Biochemist: The target is SsrA-binding protein from Methylobacterium nodulans: MARKPDPGRRIVADNRKARFNYEITDTVEAGIALTGTEVKSLRGGKATIGEAYAGPSGDEFFLFNAYIPEYLEANRFNHETKRPRRLLLHRRQINKFLGATQREGYTVIPLKIYFNERGRAKVELGLGRGKKLHDKRETAKERDWQRDRARLLRDKG

The starting design is an 86-residue minibinder: DAEKELIEAQREFKKLLKKDPKLRKEFDKVAKKRGIDPDYLKKEDNGGDVAQAALVLFQQMENLSPEIRQTLHEFVSAYMRYLRSQ

Backbone model:
């Protein structure tokens, strides 16, 4: 299905560190439910998804911590910039994600937000595993954490 | 300060695991598959292994109580902020 070049696709958010932090082995396209001010904001600008993640809530999937700037021409009816946003996925796709997380310990990470050639907002979701950080950095950070925690506990009361 | 937020959120998640045997059982399944030390509750793991397992747990469980969901959300969010700060 890799038939489409990118002439009608406009990327408005790119999780540039995703492949640094995760080994991505598969991707899925999802729709995303946006408000009118969010759509207007993205047509003239960009979103930030470096802290974003996806996960279920009830029977649906949501995108958390995606930042969409306020639309400057809206007066008081603007969106909350980091509100959770519903992802539009078929139940089959959700079941694929649940199965992968349960059997293989994969996680679902948002990679990009873009407008397709029909002007619809889409999210590319990646299936992947977190990469290990260097063990020596973890040891140094643990030592620093112990020092900071001791100070916090001393001030308890 | 992303690191301090991660420590605090991890601590709150571990408190939740100690109080909820069903959640603990499900988390231990994920943790075992990921090779996490069985004594993880006694250790401060700032390498992210527990946080990655918590993200997997969040992503595979559709019917979490609001309290559990909020605690997991806060922990995962703190971890994502920490990763971005690296």
């Amino acid at each position: 299905m890799a038939r489409k070049p990118d002439p009608g696709r406009r990327i408005v958010a790119d999780n540039r560190k995703a492949r640094f932090n995760y080994e991505i082995t598969d991707t899925v396209e999802a729709g995303i439910a946006l408000t009118g001010t969010e759509v207007k904001s993205l047509r003239g600008g960009k979103a930030t998804i470096g802290e974003a993640y996806a996960g279920p809530s009830g029977d649906e999937f949501f995108l958390f911590n995606a930042y969409i700037p306020e639309y400057l021409e809206a007066n008081r009816f603007n969106h909350e910039t980091k509100r959770p946003r519903r992802l539009l996925l078929h139940r089959r796709q959700i079941n694929k994600f649940l199965g992968a997380t349960q059997r293989e310990g994969y996680t679902v990470i948002p990679l990009k937000i873009y407008f397709n050639e029909r002007g619809r907002a889409k999210v590319e979701l990646g299936l992947g595993r977190g990469k290990k950080l260097h063990d020596k950095r973890e040891t140094a950070k643990e030592r620093d954490w112990q020092r900071d925690r001791a100070r916090l506990l001393r001030d308890k009361g | 300060d992303a690191e301090k937020e991660l420590i605090e959120a991890q601590r709150e998640f571990k408190k939740l695991l100690k109080k909820d045997p069903k959640l603990r059982k499900e988390f231990d399944k994920v943790a075992k598959k990921r090779g996490i030390d069985p004594d993880y509750l006694k250790k401060e793991d700032n390498g992210g292994d527990v946080a990655q397992a918590a993200l997997v747990l969040f992503q595979q469980m559709e019917n979490l109580s609001p309290e559990i969901r909020q605690t997991l959300h806060e922990f995962v969010s703190a971890y994502m902020r920490y990763l971005r700060s690296q």

How does it sit?

Structural biologist: Mainly on its third and fourth helices. Binder L55, F58, H73, V76 and M80 gather around target Y53, while binder Q59 hydrogen-bonds to the backbone of the target's strands. These structures and all binding effects are model predictions, so experiments might disagree.

Biochemist: How would Q59L change engagement with the target?

Structural biologist: It is predicted to weaken it greatly, so we keep the starting design. In helix 3, the glutamine hydrogen-bonds to the backbone of target A54 and V108. Leucine's side chain cannot, which may explain why the variant has no reliable placement.

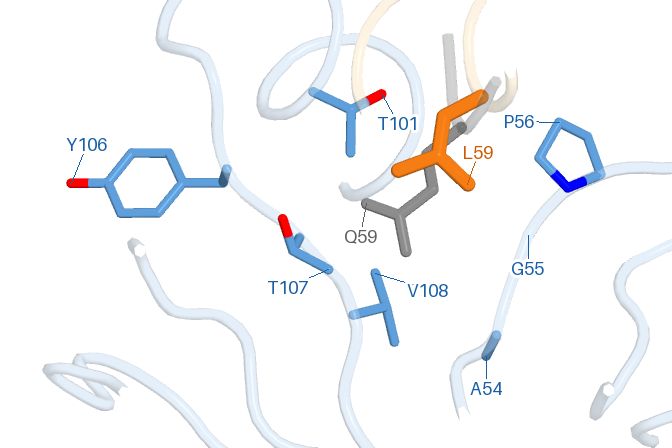
Q59L near target A54, T107 and V108, with the old side chain gray, the new one orange and target residues blue. The close-ups each come from a single predicted structure, whose polar contacts are dashed; the text counts only contacts that most of the models share.

Biochemist: Does R11K/M80I make the binder stickier?

Structural biologist: No, less sticky by prediction, and neither mutation stays. Binder R11, in helix 1, makes no lasting contact, whereas M80, in helix 4, rests against target E51 and Y53. Branched isoleucine might fit there less well than flexible methionine, but the variant's pose is uncertain and neither mutation is tested alone.

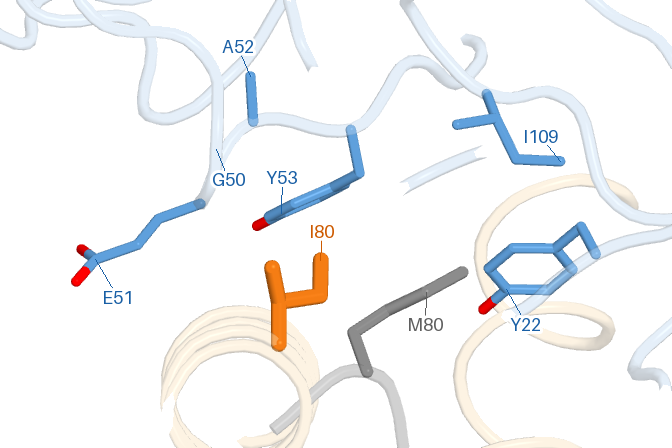
M80I beside target E51 and Y53.

Biochemist: What happens to binding with E62P?

Structural biologist: Predicted binding improves, making this the current lead. The loop glutamate forms a salt bridge with target R91 and touches L98. Proline gives those up, keeps the backbone hydrogen bond to target G58 and settles against P56. Its ring may also hold the loop in a suitable shape.

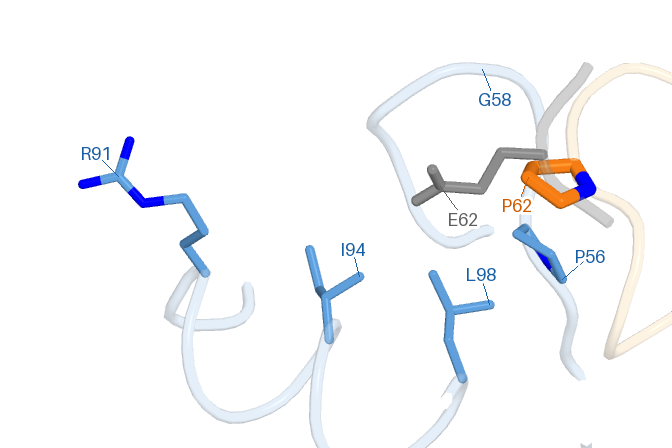
E62P with target P56, G58, R91 and L98.

Biochemist: What is the net effect of adding D45Q/Q59D?

Structural biologist: A large predicted loss, so both are dropped. Binder D45 sits in a loop with no steady partner, while Q59 makes those two bonds to the target's backbone. Aspartate is shorter, costly to bury and lacks the amide's hydrogen-bond donor. I suspect position 59, though this pair doesn't isolate it and gives no trustworthy pose.

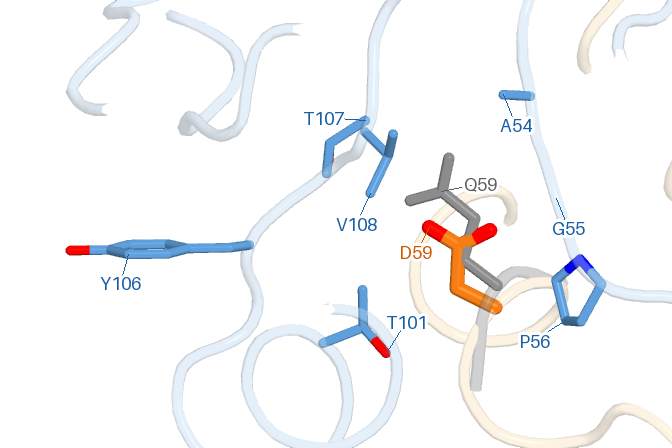
Q59D, laid onto the earlier design's pose, near target A54, T107 and V108.

Biochemist: Is R84N a gain-of-affinity mutation?

Structural biologist: Yes, predicted affinity improves, and it joins the current lead. Late in helix 4, asparagine loses arginine's salt bridge to target E51 but still lies against G50 and E51. Its backbone also recovers a hydrogen bond to target K17 seen in the starting design. Perhaps a shorter side chain lets the helix end sit more comfortably.

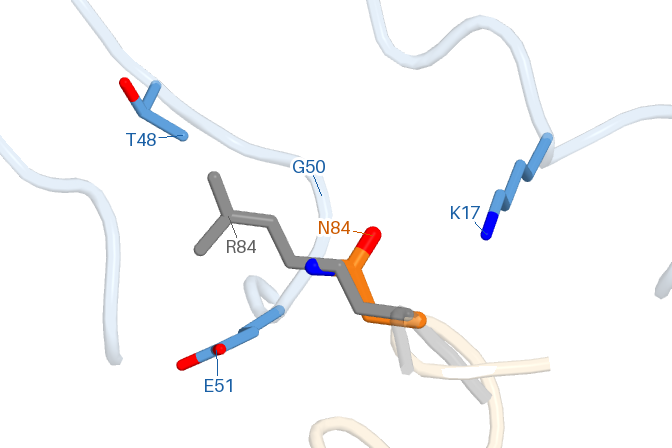
R84N with target K17, G50 and E51.

Biochemist: How would K33L/V76I change engagement?

Structural biologist: It strengthens modelled engagement, and both carry forward. In helix 2, lysine's hydrogen bonds to the backbone of target Q102 and R103 give way to leucine lying against R103. In helix 4, isoleucine keeps valine's contact with target Y53 and offers more nonpolar surface. Elsewhere, binder V56 and P62 gain contacts and Q60 loses a hydrogen bond. Either mutation could be responsible.

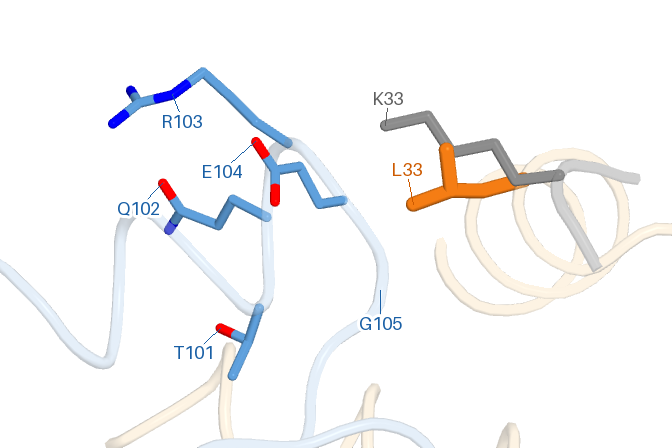
K33L beside target Q102, R103 and E104.

Biochemist: Is the binder stickier with N63S/Y79K?

Structural biologist: No, about equally sticky in the prediction, so the current lead stands. The binder's loop residue N63 only grazes target G58, and serine finds no regular partner. At helix 4 position 79, tyrosine and lysine both just brush target Y22. Binder Q52 gains a hydrogen bond to that tyrosine, while binder V56 loses touch with target T101.

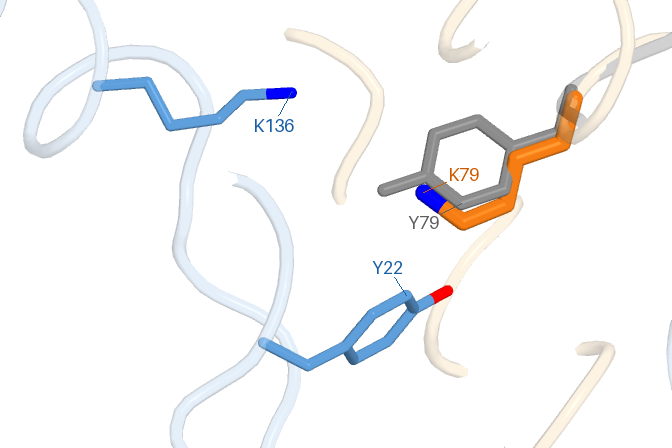
Y79K near target Y22 and K136.

Biochemist: What happens if we go with Q86N?

Structural biologist: Computed binding is roughly unchanged, and Q86 stays. The binder's terminal glutamine hydrogen-bonds through its backbone to target K17, which asparagine hardly reaches. That bond seems to contribute little, perhaps because chain ends are mobile.

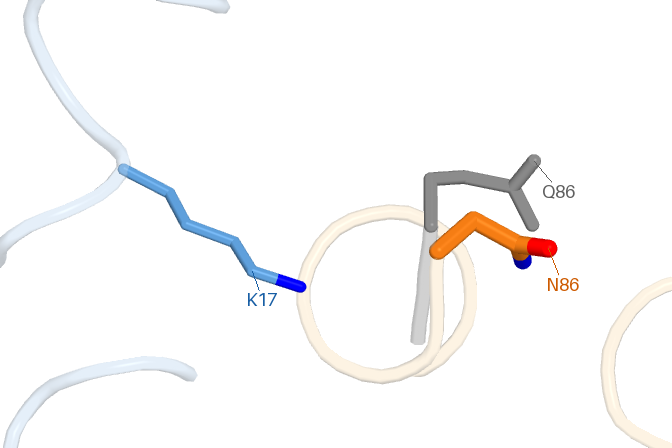
Q86N beside target K17.

Biochemist: What is the net effect of N84D on the current lead?

Structural biologist: Essentially none is predicted, so we keep asparagine. Aspartate preserves the backbone bond to target K17 and the contacts with G50 and E51. It puts a negative charge near that glutamate, apparently at little cost.

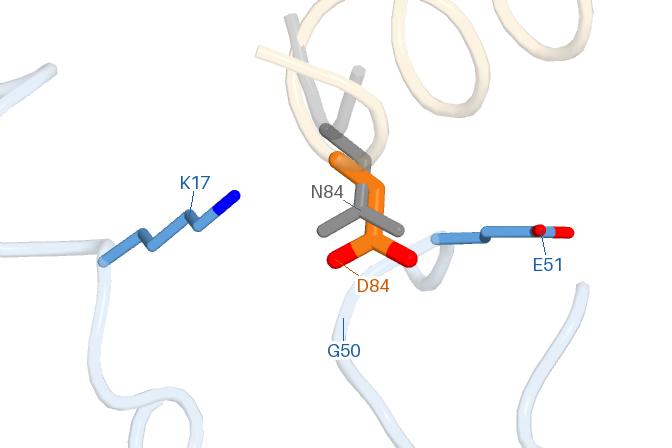
N84D with target K17, G50 and E51.

Biochemist: Does N84A raise affinity?

Structural biologist: No, expected affinity is about the same, and N84 remains. Alanine loses the contacts with target G50 and E51 but retains the backbone bond to K17, and binder Q60 gains one to target Q102. With three shorter residues performing alike here, the earlier gain probably comes from removing arginine.

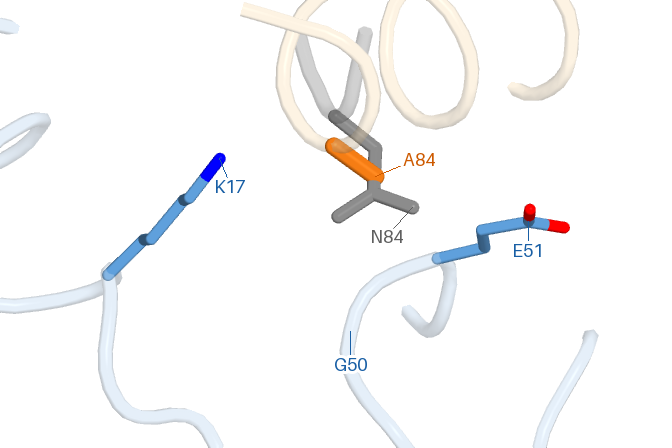
N84A with target K17, G50 and E51.

Biochemist: How would R69L affect engagement?

Structural biologist: It leaves predicted engagement about level and isn't adopted. In helix 4, arginine hydrogen-bonds to the backbone of target P56 and leans on S57. Leucine holds neither contact, which suggests they are dispensable.

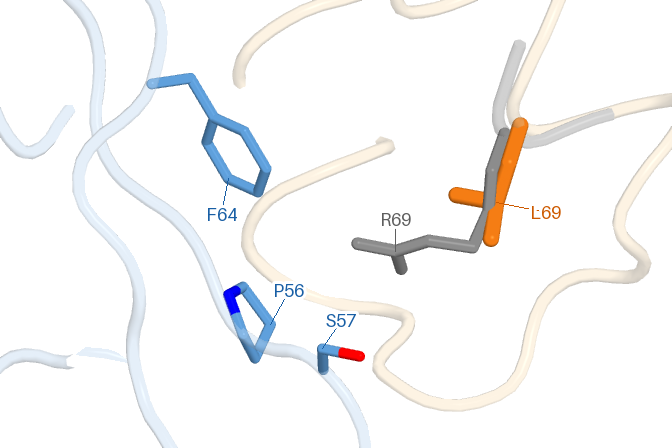
R69L near target P56, S57 and F64.

Biochemist: Does H73F make it stickier?

Structural biologist: No, it is modelled as less sticky, so H73 stays. This helix 4 histidine both presses against target Y53 and hydrogen-bonds to it. Phenylalanine meets target F64 instead. A purely nonpolar ring apparently cannot replace that polar pairing.

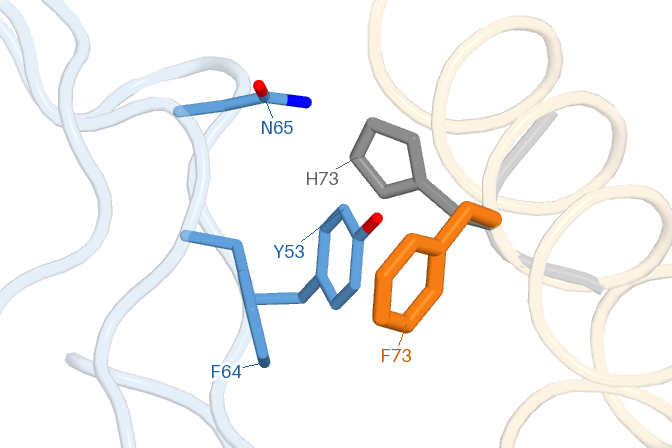
H73F among target Y53, F64 and N65.

Biochemist: What happens to binding with L55W?

Structural biologist: Little changes in the prediction, and we keep leucine. From helix 3, both residues touch target Y53 and T107. Tryptophan also reaches target Y22 and I109 and hydrogen-bonds to the backbone of A54. Other contacts form elsewhere, though binder V56 loses target T101. The contacts don't explain why this step brings no gain.

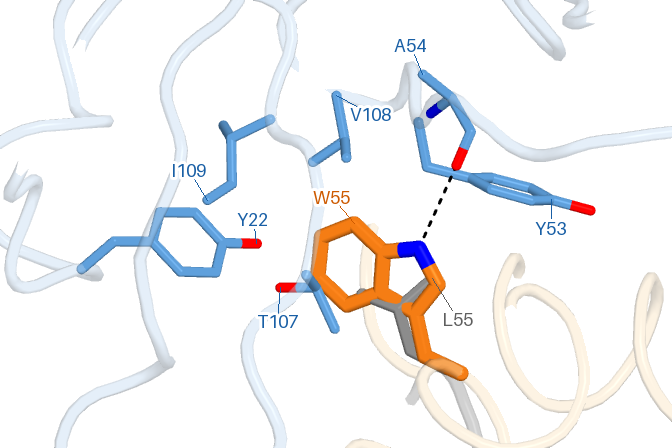
L55W with target Y22, Y53, A54, T107 and I109.

Biochemist: What is the net effect of R34Q?

Structural biologist: A net gain in predicted binding, giving a new current lead. Both residues hydrogen-bond from helix 2 to the backbone of target G105. Arginine also has a backbone bond to target K132, but sits near the positive charge of target R129, a repulsion that neutral glutamine plausibly relieves. Meanwhile, binder Q52 gains hydrogen bonds to target Y22 and T107, and binder V56 loses target T101.

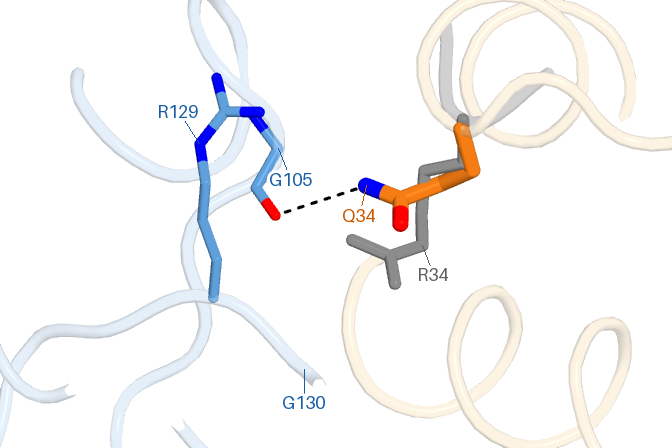
R34Q near target G105, R129 and G130.

Biochemist: Is G47P a gain-of-affinity mutation?

Structural biologist: No, computed affinity is essentially unchanged, and glycine stays. Neither residue keeps contact with the target, so stiffening this binder loop seems to offer nothing.

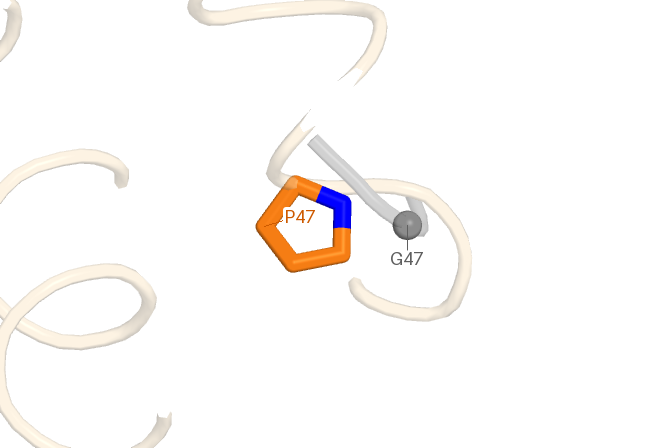
G47P, with the old binder laid onto the new pose.

Biochemist: Which design ranks best overall?

Structural biologist: The one carrying K33L/R34Q/E62P/V76I/R84N. It is predicted to bind far better than the start, with a confidently modelled interface. Its sequence is: DAEKELIEAQREFKKLLKKDPKLRKEFDKVAKLQGIDPDYLKKEDNGGDVAQAALVLFQQMPNLSPEIRQTLHEFISAYMRYLNSQ

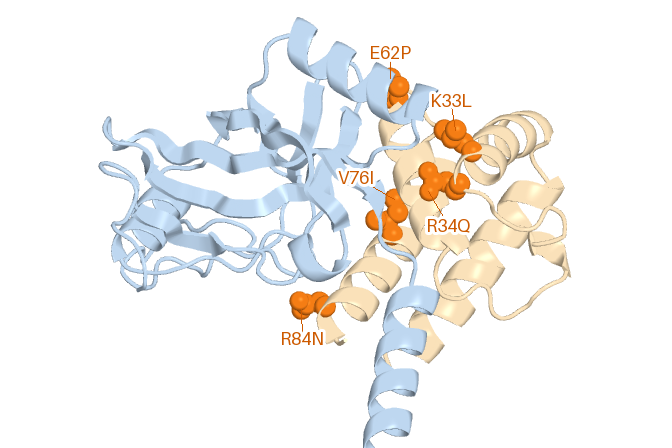
The whole final complex, with the target pale blue, the binder pale orange and side chains that differ from the start as orange spheres.

Biochemist: So what does this target want from a binder?

Structural biologist: The predictions favor a nonpolar patch around target Y53, supplied by binder L55, F58, I76 and M80, together with well-placed polar groups: glutamine at 59 to bond to the target's backbone, and histidine at 73 to bond to Y53. Around that core, they favor proline at binder position 62, neutral glutamine at 34 and a short side chain at 84. L33 and I76 are supported only as a pair.

They argue against leucine at 59, phenylalanine at 73 and arginine at 34 or 84, and less directly against aspartate at 59 and isoleucine at 80. Extra contacts alone, as with tryptophan at 55, need not improve predicted binding.